Student: The chemistry of this site looks awkward. Exposed strands mix arginines and lysines with a few acids, greasy side chains sit between them, and the chain's flexible start lies alongside. A binder has to answer the charges without wasting the greasy surface. The target is an acyl-CoA thioesterase from Alteromonadaceae, and the binder is a nanobody, numbered straight along its chain.

Target: MKRVALNYNIPFFDVDSYRVVWHGNYPKYLEMSRCALLNDIGCPYGVMEEHGFFFPIVDLQVKYVKPLVFEQKIIIESYLVEWKNRLKINYVIRDQQSGDICTKAKSTQFAVAMAERITQYEMPAFVVDAVNAWMKKDD
Starting nanobody: QVQLQESGGGLVQPGGSLRLSCAASGSKISEYSMGWYRQPPGKQREWVATIINPRYILYADSVKGRFAISRDNAKNTVYLQMNDLKPEDTAVYYCNADGDFGDSWGQGTQVTVSS

The predicted pose of the binder on its target:
Amino acid sequence: MKRVALNYNIPFFDVDSYRVVWHGNYPKYLEMSRCALLNDIGCPYGVMEEHGFFFPIVDLQVKYVKPLVFEQKIIIESYLVEWKNRLKINYVIRDQQSGDICTKAKSTQFAVAMAERITQYEMPAFVVDAVNAWMKKDD
Amino acid sequence: QVQLQESGGGLVQPGGSLRLSCAASGSKISEYSMGWYRQPPGKQREWVATIINPRYILYADSVKGRFAISRDNAKNTVYLQMNDLKPEDTAVYYCNADGDFGDSWGQGTQVTVSS
């Protein structure tokens, strides 16, 4: 699937006393890229809410290949891998200067109907329609 | 599983140009972050350039302004245009596709820059 990317410079607030990114900040980096991806698709979280659905994260896997450090310039990539029953997204964090892959990650979301608070077995049609339209657009 | 084949290497004088091609089969290159790496004689492989998508292209400092990576999705091919070549650009050049289950690599193409 098409990849979305964004730039990020590691600030002092993200690092521990060794100037290494505290592992608890990684979901934040992933979410920033996930929001950019969903916006590019036409299904930002606001649109999902308007259709009456929440999309909670139910699984998150992070592989720490190389540490991230203070002032490091990174690219956070994301791309969609499934949208039939679950929303599955893969991520890559890359060092902008060396080209090295520093992190690989995966997330899984379910659709939950807000009023009934019921998990859906299939992705709602508005998500599938948005993804199909998005796939037809040029990169 | 994507398969990659490089071509376009050769012998060139300093200041010259070459265009490398990386033809892909088995998968669409638009699904990958595509890259070029090189291995100079007696040295470790080093990164040259990456194209994530048309808006996000990265270069190593040593090649910025001289090299240009591009892709043609219709031909399923990635290119590396190399201009103003220097003896230090002499290396085996490898195409790379970053996939979910690891990298795919081509066999490499030799570029030699010498008088």

How does the starting design handle it?

Tutor: All of this, structures and binding effects alike, is calculated; nobody has measured it. In the model, binder D98 in CDR3 forms salt bridges with target R3, R94 and K104. In CDR1, S33 hydrogen-bonds to R3 and E77. In CDR2, I52, Y56 and L58 all lie against I75, while N53 reaches R3's backbone. Framework W47 covers Q97, S98 and G99.

Student: The first step changes two of those, S33 in CDR1 and Y56 in CDR2. What's the predicted binding verdict on S33A with Y56T?

Tutor: Favorable: much stronger predicted binding, so both substitutions enter the parent sequence. A33 loses the hydrogen bonds to R3 and E77 and keeps only light contact. Y56 lay against A5, L6 and I75, and its side chain bonded to A5's backbone; T56 retains just A5 and I75. I52 now also touches R3. On balance contacts are lost, so they don't explain the gain, and the pair can't be separated here.

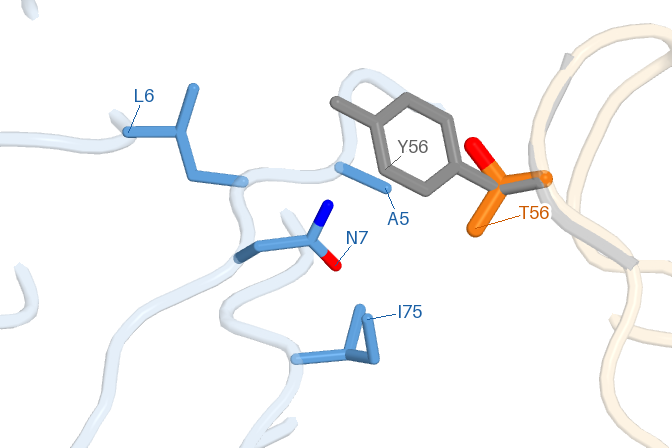
Close-up of Y56T, with the old side chain in gray, the new one in orange and target residues A5, L6, N7 and I75 in blue. In every panel, a dashed line is a polar contact in that particular model; a bond that most other predictions lack is treated as absent in the text.

Student: Next, S30 in CDR1 sits lightly by M1 and K2, and I52 in CDR2 lies against R3 and E77. If I introduce S30D and I52Q, does predicted binding go down?

Tutor: Yes, it drops a long way, and the parent sequence stays. The model finds no reliable placement for either new residue, so there are no new contacts to read. One plausible inference is that polar glutamine is a poor substitute for greasy isoleucine, but S30D changed at the same time and may share the blame.

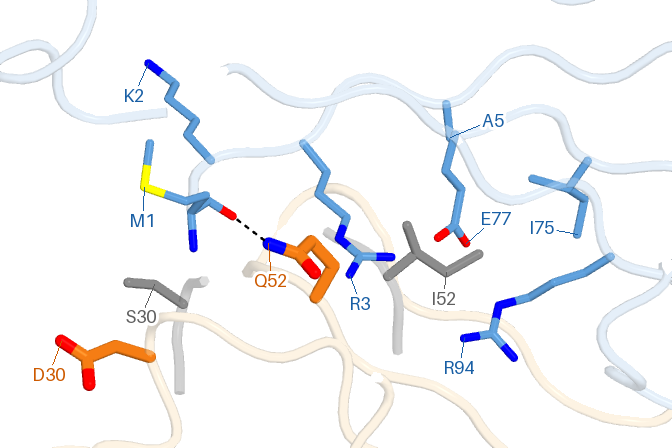
Close-up of I52Q and S30D near target residues M1, K2, R3, A5, I75, E77 and R94.

Student: Now Y32 in CDR1, which only grazes R3, and F101 in CDR3, which has no steady contact. Can you tell me whether Y32S with F101W improves or worsens predicted binding?

Tutor: Neither; it looks about neutral, and the parent sequence is kept. S32 grazes R3 just as Y32 did. W101 does find a surface, lying across K63, K104, A105 and K106. A large aromatic ring can rest on lysine side chains, yet the added contact brings no predicted gain.

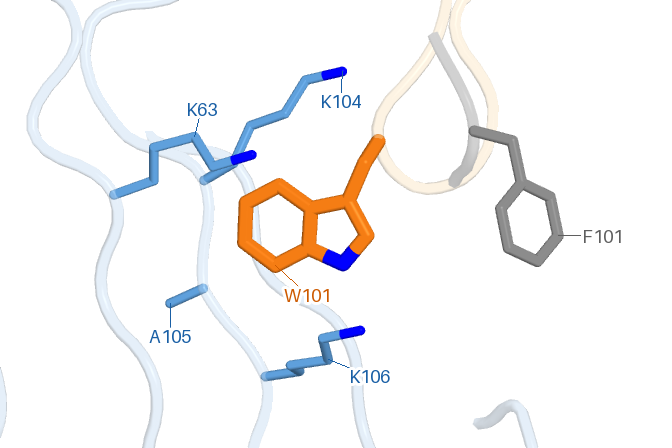
Close-up of F101W, with the old binder laid onto the new pose, near target residues K63, K104, A105 and K106.

Student: What about L58 in CDR2, against I75 and Q96, and G99 in CDR3, just touching K104? What's the predicted verdict on L58I with G99Y?

Tutor: Indifferent: no real change is expected, so neither is carried forward. I58 keeps both of L58's contacts. Y99 bonds to K104 through its backbone, as D100 now does, and F101 reaches K106, but D98 loses its contact with I101. Perhaps the gains and the loss offset each other.

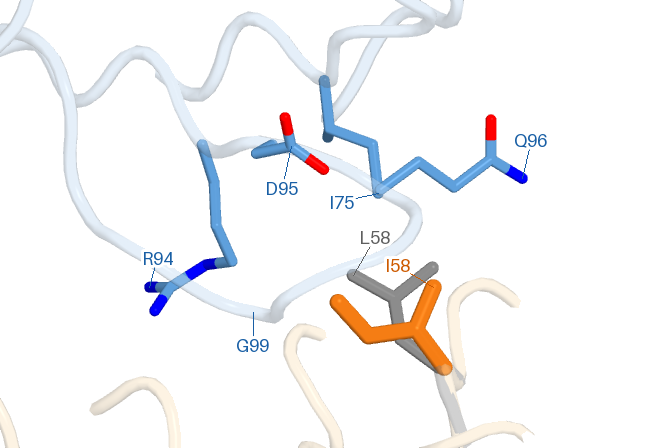
Close-up of L58I near target residues I75, R94, D95, Q96 and G99.

Student: Back to CDR1. E31 lightly touches M1 and R3, and A33 sits near R3, E77 and R94. So if I introduce E31M and A33S, does predicted binding go down?

Tutor: No, it holds roughly steady, and the parent sequence is unchanged. M31 gains a backbone hydrogen bond to R3, and S33 recovers the bonds to R3 and E77 that the original serine had. More hydrogen bonds, then, but no better ranking. Perhaps what they add is offset by the cost of stripping water from polar groups.

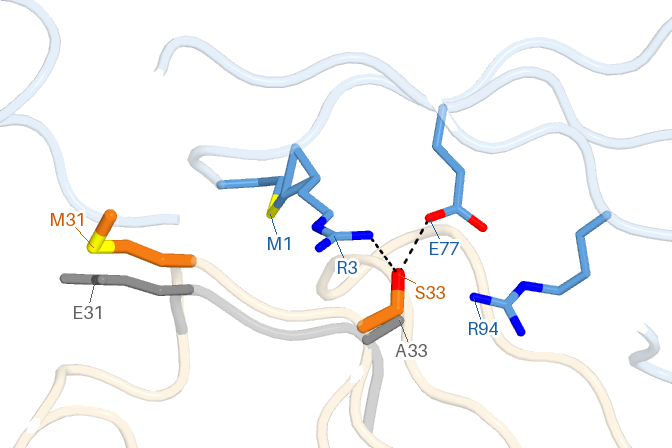
Close-up of A33S and E31M near target residues M1, R3, E77 and R94.

Student: R55 in CDR2 holds D139's backbone with its side chain, and G99 still grazes K104. Does R55H with G99M improve or worsen predicted binding?

Tutor: It worsens it, so the parent sequence stands. H55 loses the D139 bond and finds no steady replacement. M99 gains a backbone bond to K104, while D98 again loses I101. The shorter histidine may simply not reach as arginine did, though G99M could also contribute.

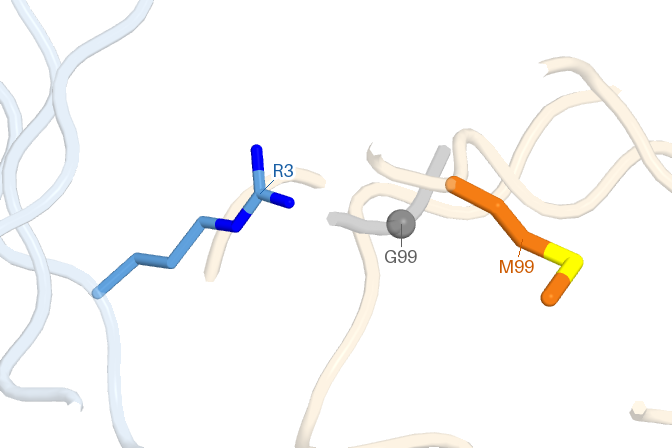
Close-up of G99M near target residue R3.

Student: Here E31M returns, this time beside L58I. What's the predicted binding verdict on that pair?

Tutor: Favorable: stronger predicted binding, and both join the parent sequence. M31 lies against K2 and bonds to R3 through its backbone. I58 again keeps I75 and Q96. Around them, A33 settles on R3, while N53 and P54 both reach M1. A flexible, greasy methionine may suit the target's first residues better than a charged glutamate, but each substitution was neutral in its earlier pairing, so the credit stays shared.

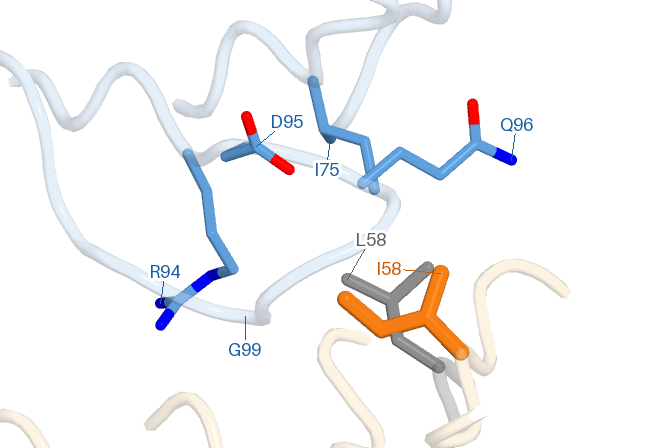
Close-up of L58I near target residues I75, R94, D95, Q96 and G99.

Student: The parent sequence now has A33 on R3 and I58 on I75 and Q96. If I introduce A33V and I58L, does predicted binding go down?

Tutor: Yes, it drops sharply, and neither is kept. V33 still meets R3, and L58 still meets I75 and Q96. The losses are nearby: M31 leaves K2, and N53 and P54 leave M1. Valine's extra bulk at 33 may push the neighbouring loops out of place, but I58L can't be cleared.

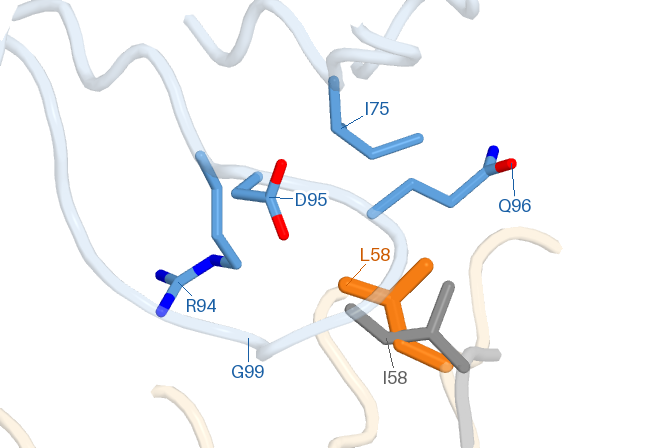
Close-up of I58L near target residues I75, R94, D95, Q96 and G99.

Student: In CDR2, P54 touches M1 and D139, and T56 touches A5 and I75. Can you tell me whether P54V with T56V improves or worsens predicted binding?

Tutor: It worsens it, and the parent sequence remains. Both valines keep their predecessors' contacts. M31 swaps K2 for Y79, and N73 gains a hydrogen bond to D139. The contact list doesn't account for the decline. Proline's rigidity or threonine's hydroxyl might matter, but this pair can't say which.

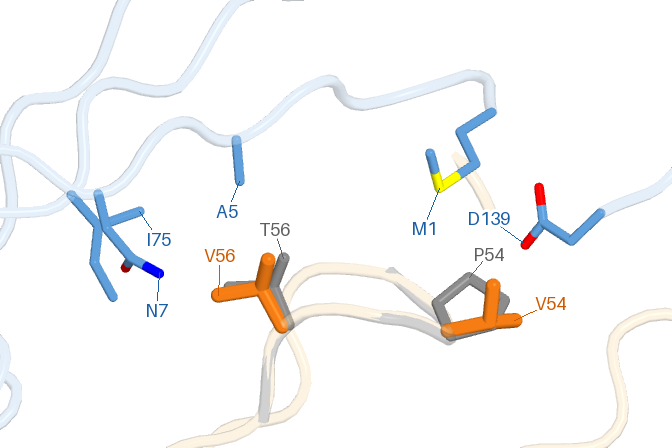
Close-up of T56V and P54V near target residues M1, A5, N7, I75 and D139.

Student: Now Y32, still just grazing R3, and I58 on I75 and Q96. What's the predicted verdict on Y32D with I58H?

Tutor: Unfavorable: much weaker predicted binding, so both are dropped. Neither residue gets a trustworthy position in the model, which leaves no new contacts to compare. Polar histidine is probably a weaker match for I75 than isoleucine is, though Y32D may be just as responsible.

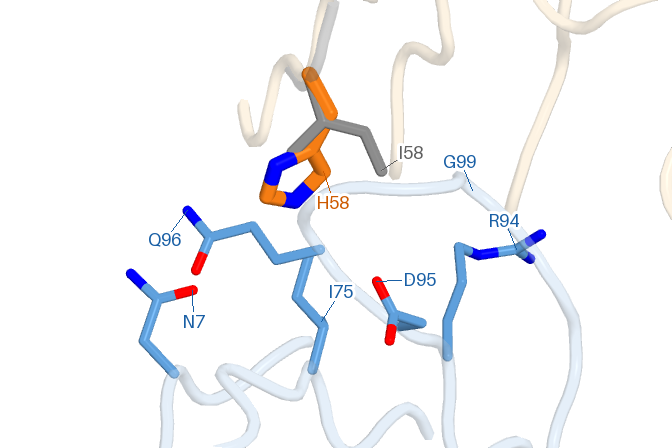
Close-up of I58H, with the variant laid onto the earlier design's pose, near target residues N7, I75, R94, D95, Q96 and G99.

Student: A33S comes round again, with D103E in CDR3, where D103 has no steady contact. So does predicted binding go down?

Tutor: No, it stays about level, and the parent sequence is kept. S33 remains against R3 and adds hydrogen bonds to R3, E77 and R94. E103 only brushes I101. As before, extra bonds from serine at 33 bring no predicted advantage over alanine.

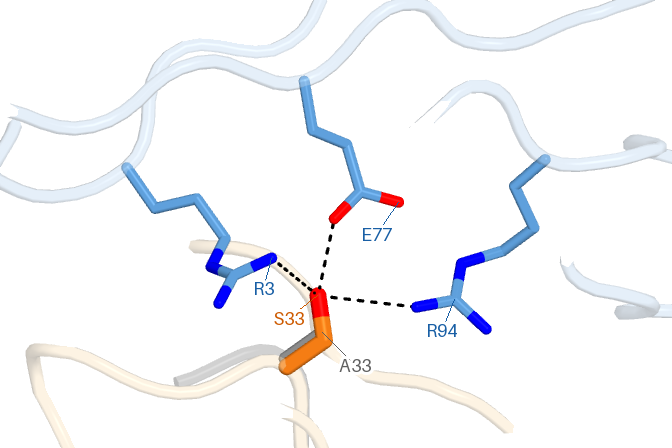
Close-up of A33S near target residues R3, E77 and R94.

Student: M31 lies on K2 and bonds to R3 through its backbone; D98 has a backbone bond to R3 and salt bridges to R3 and R94. Does M31L with D98T improve or worsen predicted binding?

Tutor: It worsens it, and neither is adopted. L31 moves to M1 and loses the backbone bond. T98 keeps its backbone bond to R3 but, having no charge, gives up both salt bridges. A33 also leaves R3, and N53 and P54 leave M1. Losing the negative charge beside two arginines is a likely cause, with M31L a possible partner in it.

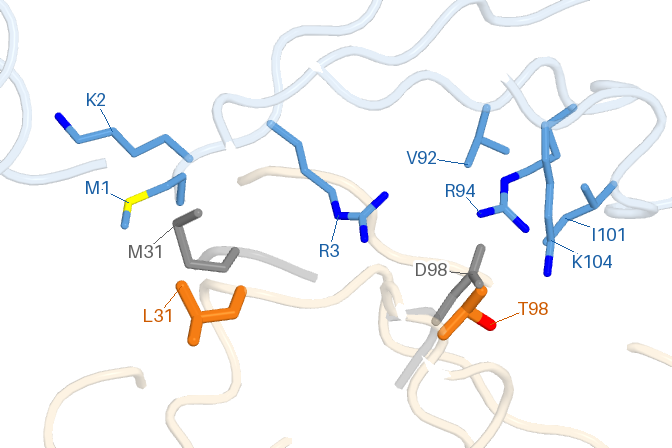
Close-up of D98T and M31L near target residues M1, K2, R3, V92, R94, I101 and K104.

Student: Staying with D98, what's the predicted binding verdict on I58L with D98R?

Tutor: Unfavorable: much weaker predicted binding, so the parent sequence holds. The model can't place either residue with confidence. Arginine at 98 would put positive charge where D98 met R3 and R94, so repulsion is a reasonable inference, though I58L came along with it.

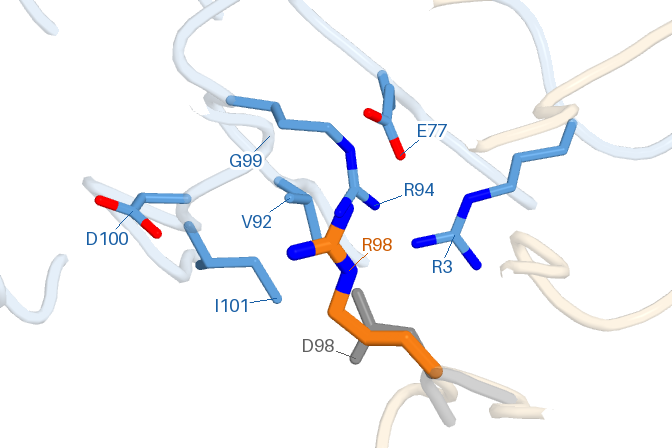
Close-up of D98R, with the variant laid onto the earlier design's pose, near target residues R3, E77, V92, R94, G99, D100 and I101.

Student: Now A33 again, along with P54 on M1 and D139. If I introduce A33S and P54S, does predicted binding go down?

Tutor: Yes, it drops, and both are set aside. S33 bonds to R3 and E77. S54 bonds to D139 through its backbone and to D139's backbone through its side chain, but loses M1. M31 leaves K2, N53 and R55 leave M1, and D98 ends up close to the like charge of E77. Since A33S was neutral in two other pairings, P54S is the likelier culprit, perhaps because serine is less greasy than proline beside M1.

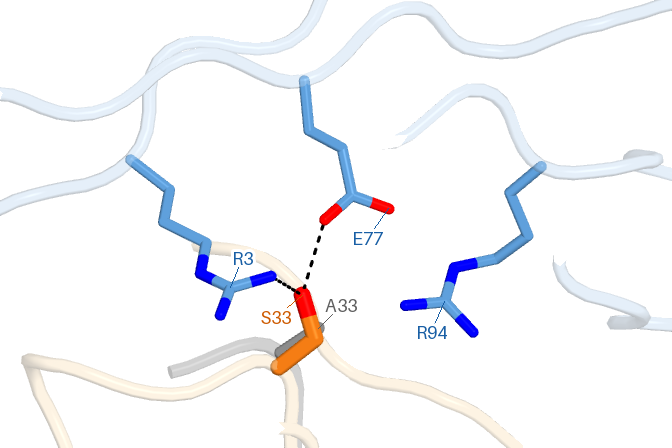
Close-up of A33S near target residues R3, E77 and R94.

Student: N53 touches M1 and bonds to R3's backbone, with A33 close by on R3. Can you tell me whether A33R with N53K improves or worsens predicted binding?

Tutor: It worsens it greatly, and the parent sequence stays. Neither new side chain settles into a dependable position. Both add positive charge near R3, so repulsion may well contribute, but the two effects can't be told apart.

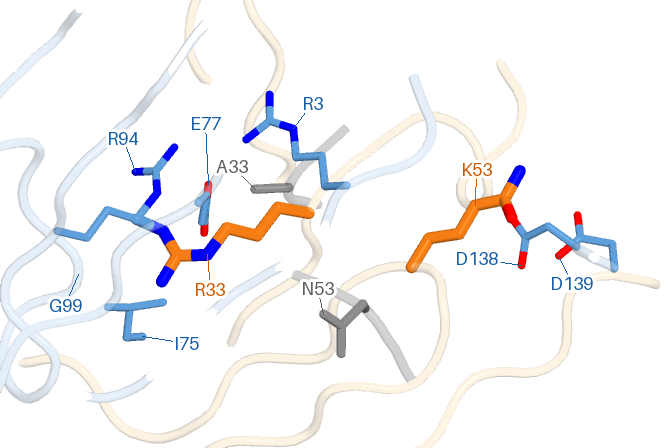
Close-up of N53K and A33R near target residues R3, I75, E77, R94, G99, D138 and D139.

Student: Y32S and G99Y have each appeared before, in other pairs. G99 now grazes Y79. What's the predicted verdict on the two together?

Tutor: Favorable: stronger predicted binding, and both join the parent sequence. Y99 lies against Y79, and M31 gains W134 and M135. S32 still only grazes R3, and framework R71 loses its salt bridge with D139. An aromatic ring against Y79 may help, since glycine has no side chain to offer, but the pair isn't separated.

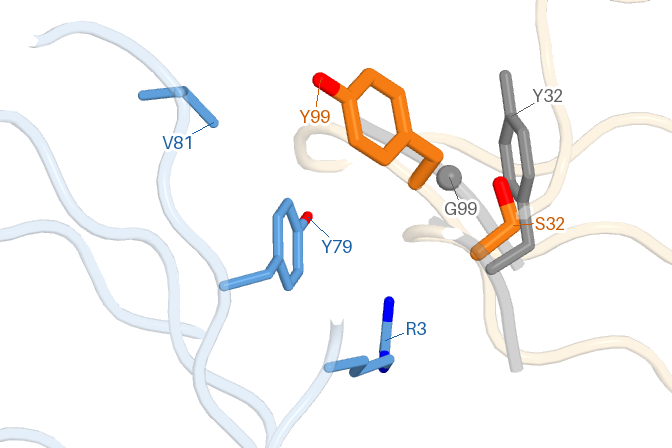
Close-up of G99Y and Y32S near target residues R3, Y79 and V81.

Student: In CDR2 once more, with P54 on M1 and D139 and T56 on A5 and I75: if I introduce P54L and T56Y, does predicted binding go down?

Tutor: Yes, it drops steeply, and neither is kept. L54 loses steady contact altogether, and N53 leaves M1. Y56 meets A5, N7 and I75 and hydrogen-bonds to N7, yet that doesn't rescue the design. Greater bulk in this loop may disturb its fit, from either residue or both.

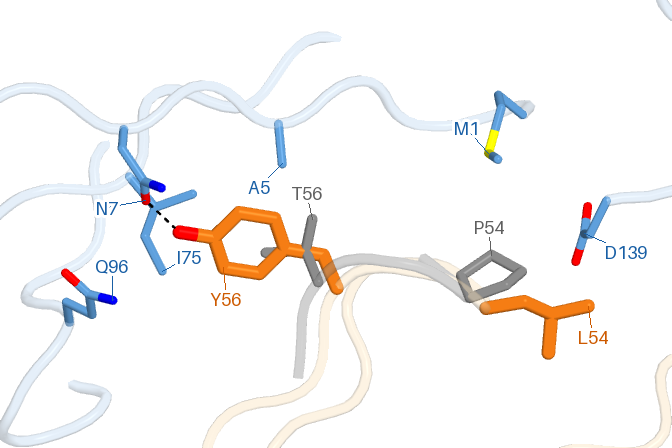
Close-up of T56Y and P54L near target residues M1, A5, N7, I75, Q96 and D139.

Student: So which design comes out on top?

Tutor: The parent sequence from the G99Y and Y32S step. It differs from the start by E31M, Y32S, S33A, Y56T, L58I and G99Y. It is predicted to bind far better than the start, with a confidently modelled interface.

Best design: QVQLQESGGGLVQPGGSLRLSCAASGSKISMSAMGWYRQPPGKQREWVATIINPRTIIYADSVKGRFAISRDNAKNTVYLQMNDLKPEDTAVYYCNADYDFGDSWGQGTQVTVSS

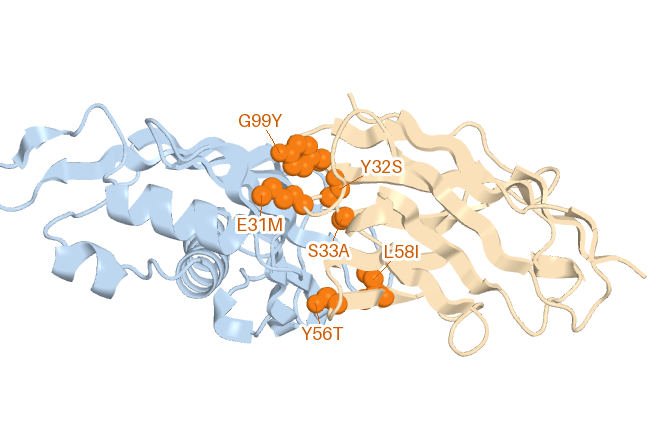
The whole final complex, with the target in pale blue, the binder in pale orange and the side chains that differ from the start as orange spheres.

Student: What does this target want from a binder, then?

Tutor: The predictions favor an acid at 98, facing R3 and its basic neighbours; neutral threonine and positive arginine both came with losses. They favor a small residue at 33. Alanine and serine look nearly interchangeable, while valine and arginine appeared only in much weaker designs.

At 31, methionine suits the target's first residues and also reaches Y79, W134 and M135. At 52 and 58, greasy side chains suit I75, and the polar replacements tried there fared badly. Isoleucine and leucine at 58 make the same contacts, so the preference between them is uncertain.

In CDR2, keep N53, which holds R3's backbone, and P54: all three replacements at 54 came with weaker predictions. Threonine is the best-supported choice at 56, ahead of valine and tyrosine. R55 is worth keeping too, with less certainty. In CDR3, tyrosine at 99 gives Y79 an aromatic partner, and an aromatic at 101 can lie along K104 and K106.

Avoid added positive charge near R3, extra bulk at 33, and trusting hydrogen bonds by number alone, since several designs gained them without improving. Most of these substitutions were made in pairs, so treat each preference as a lead to test singly.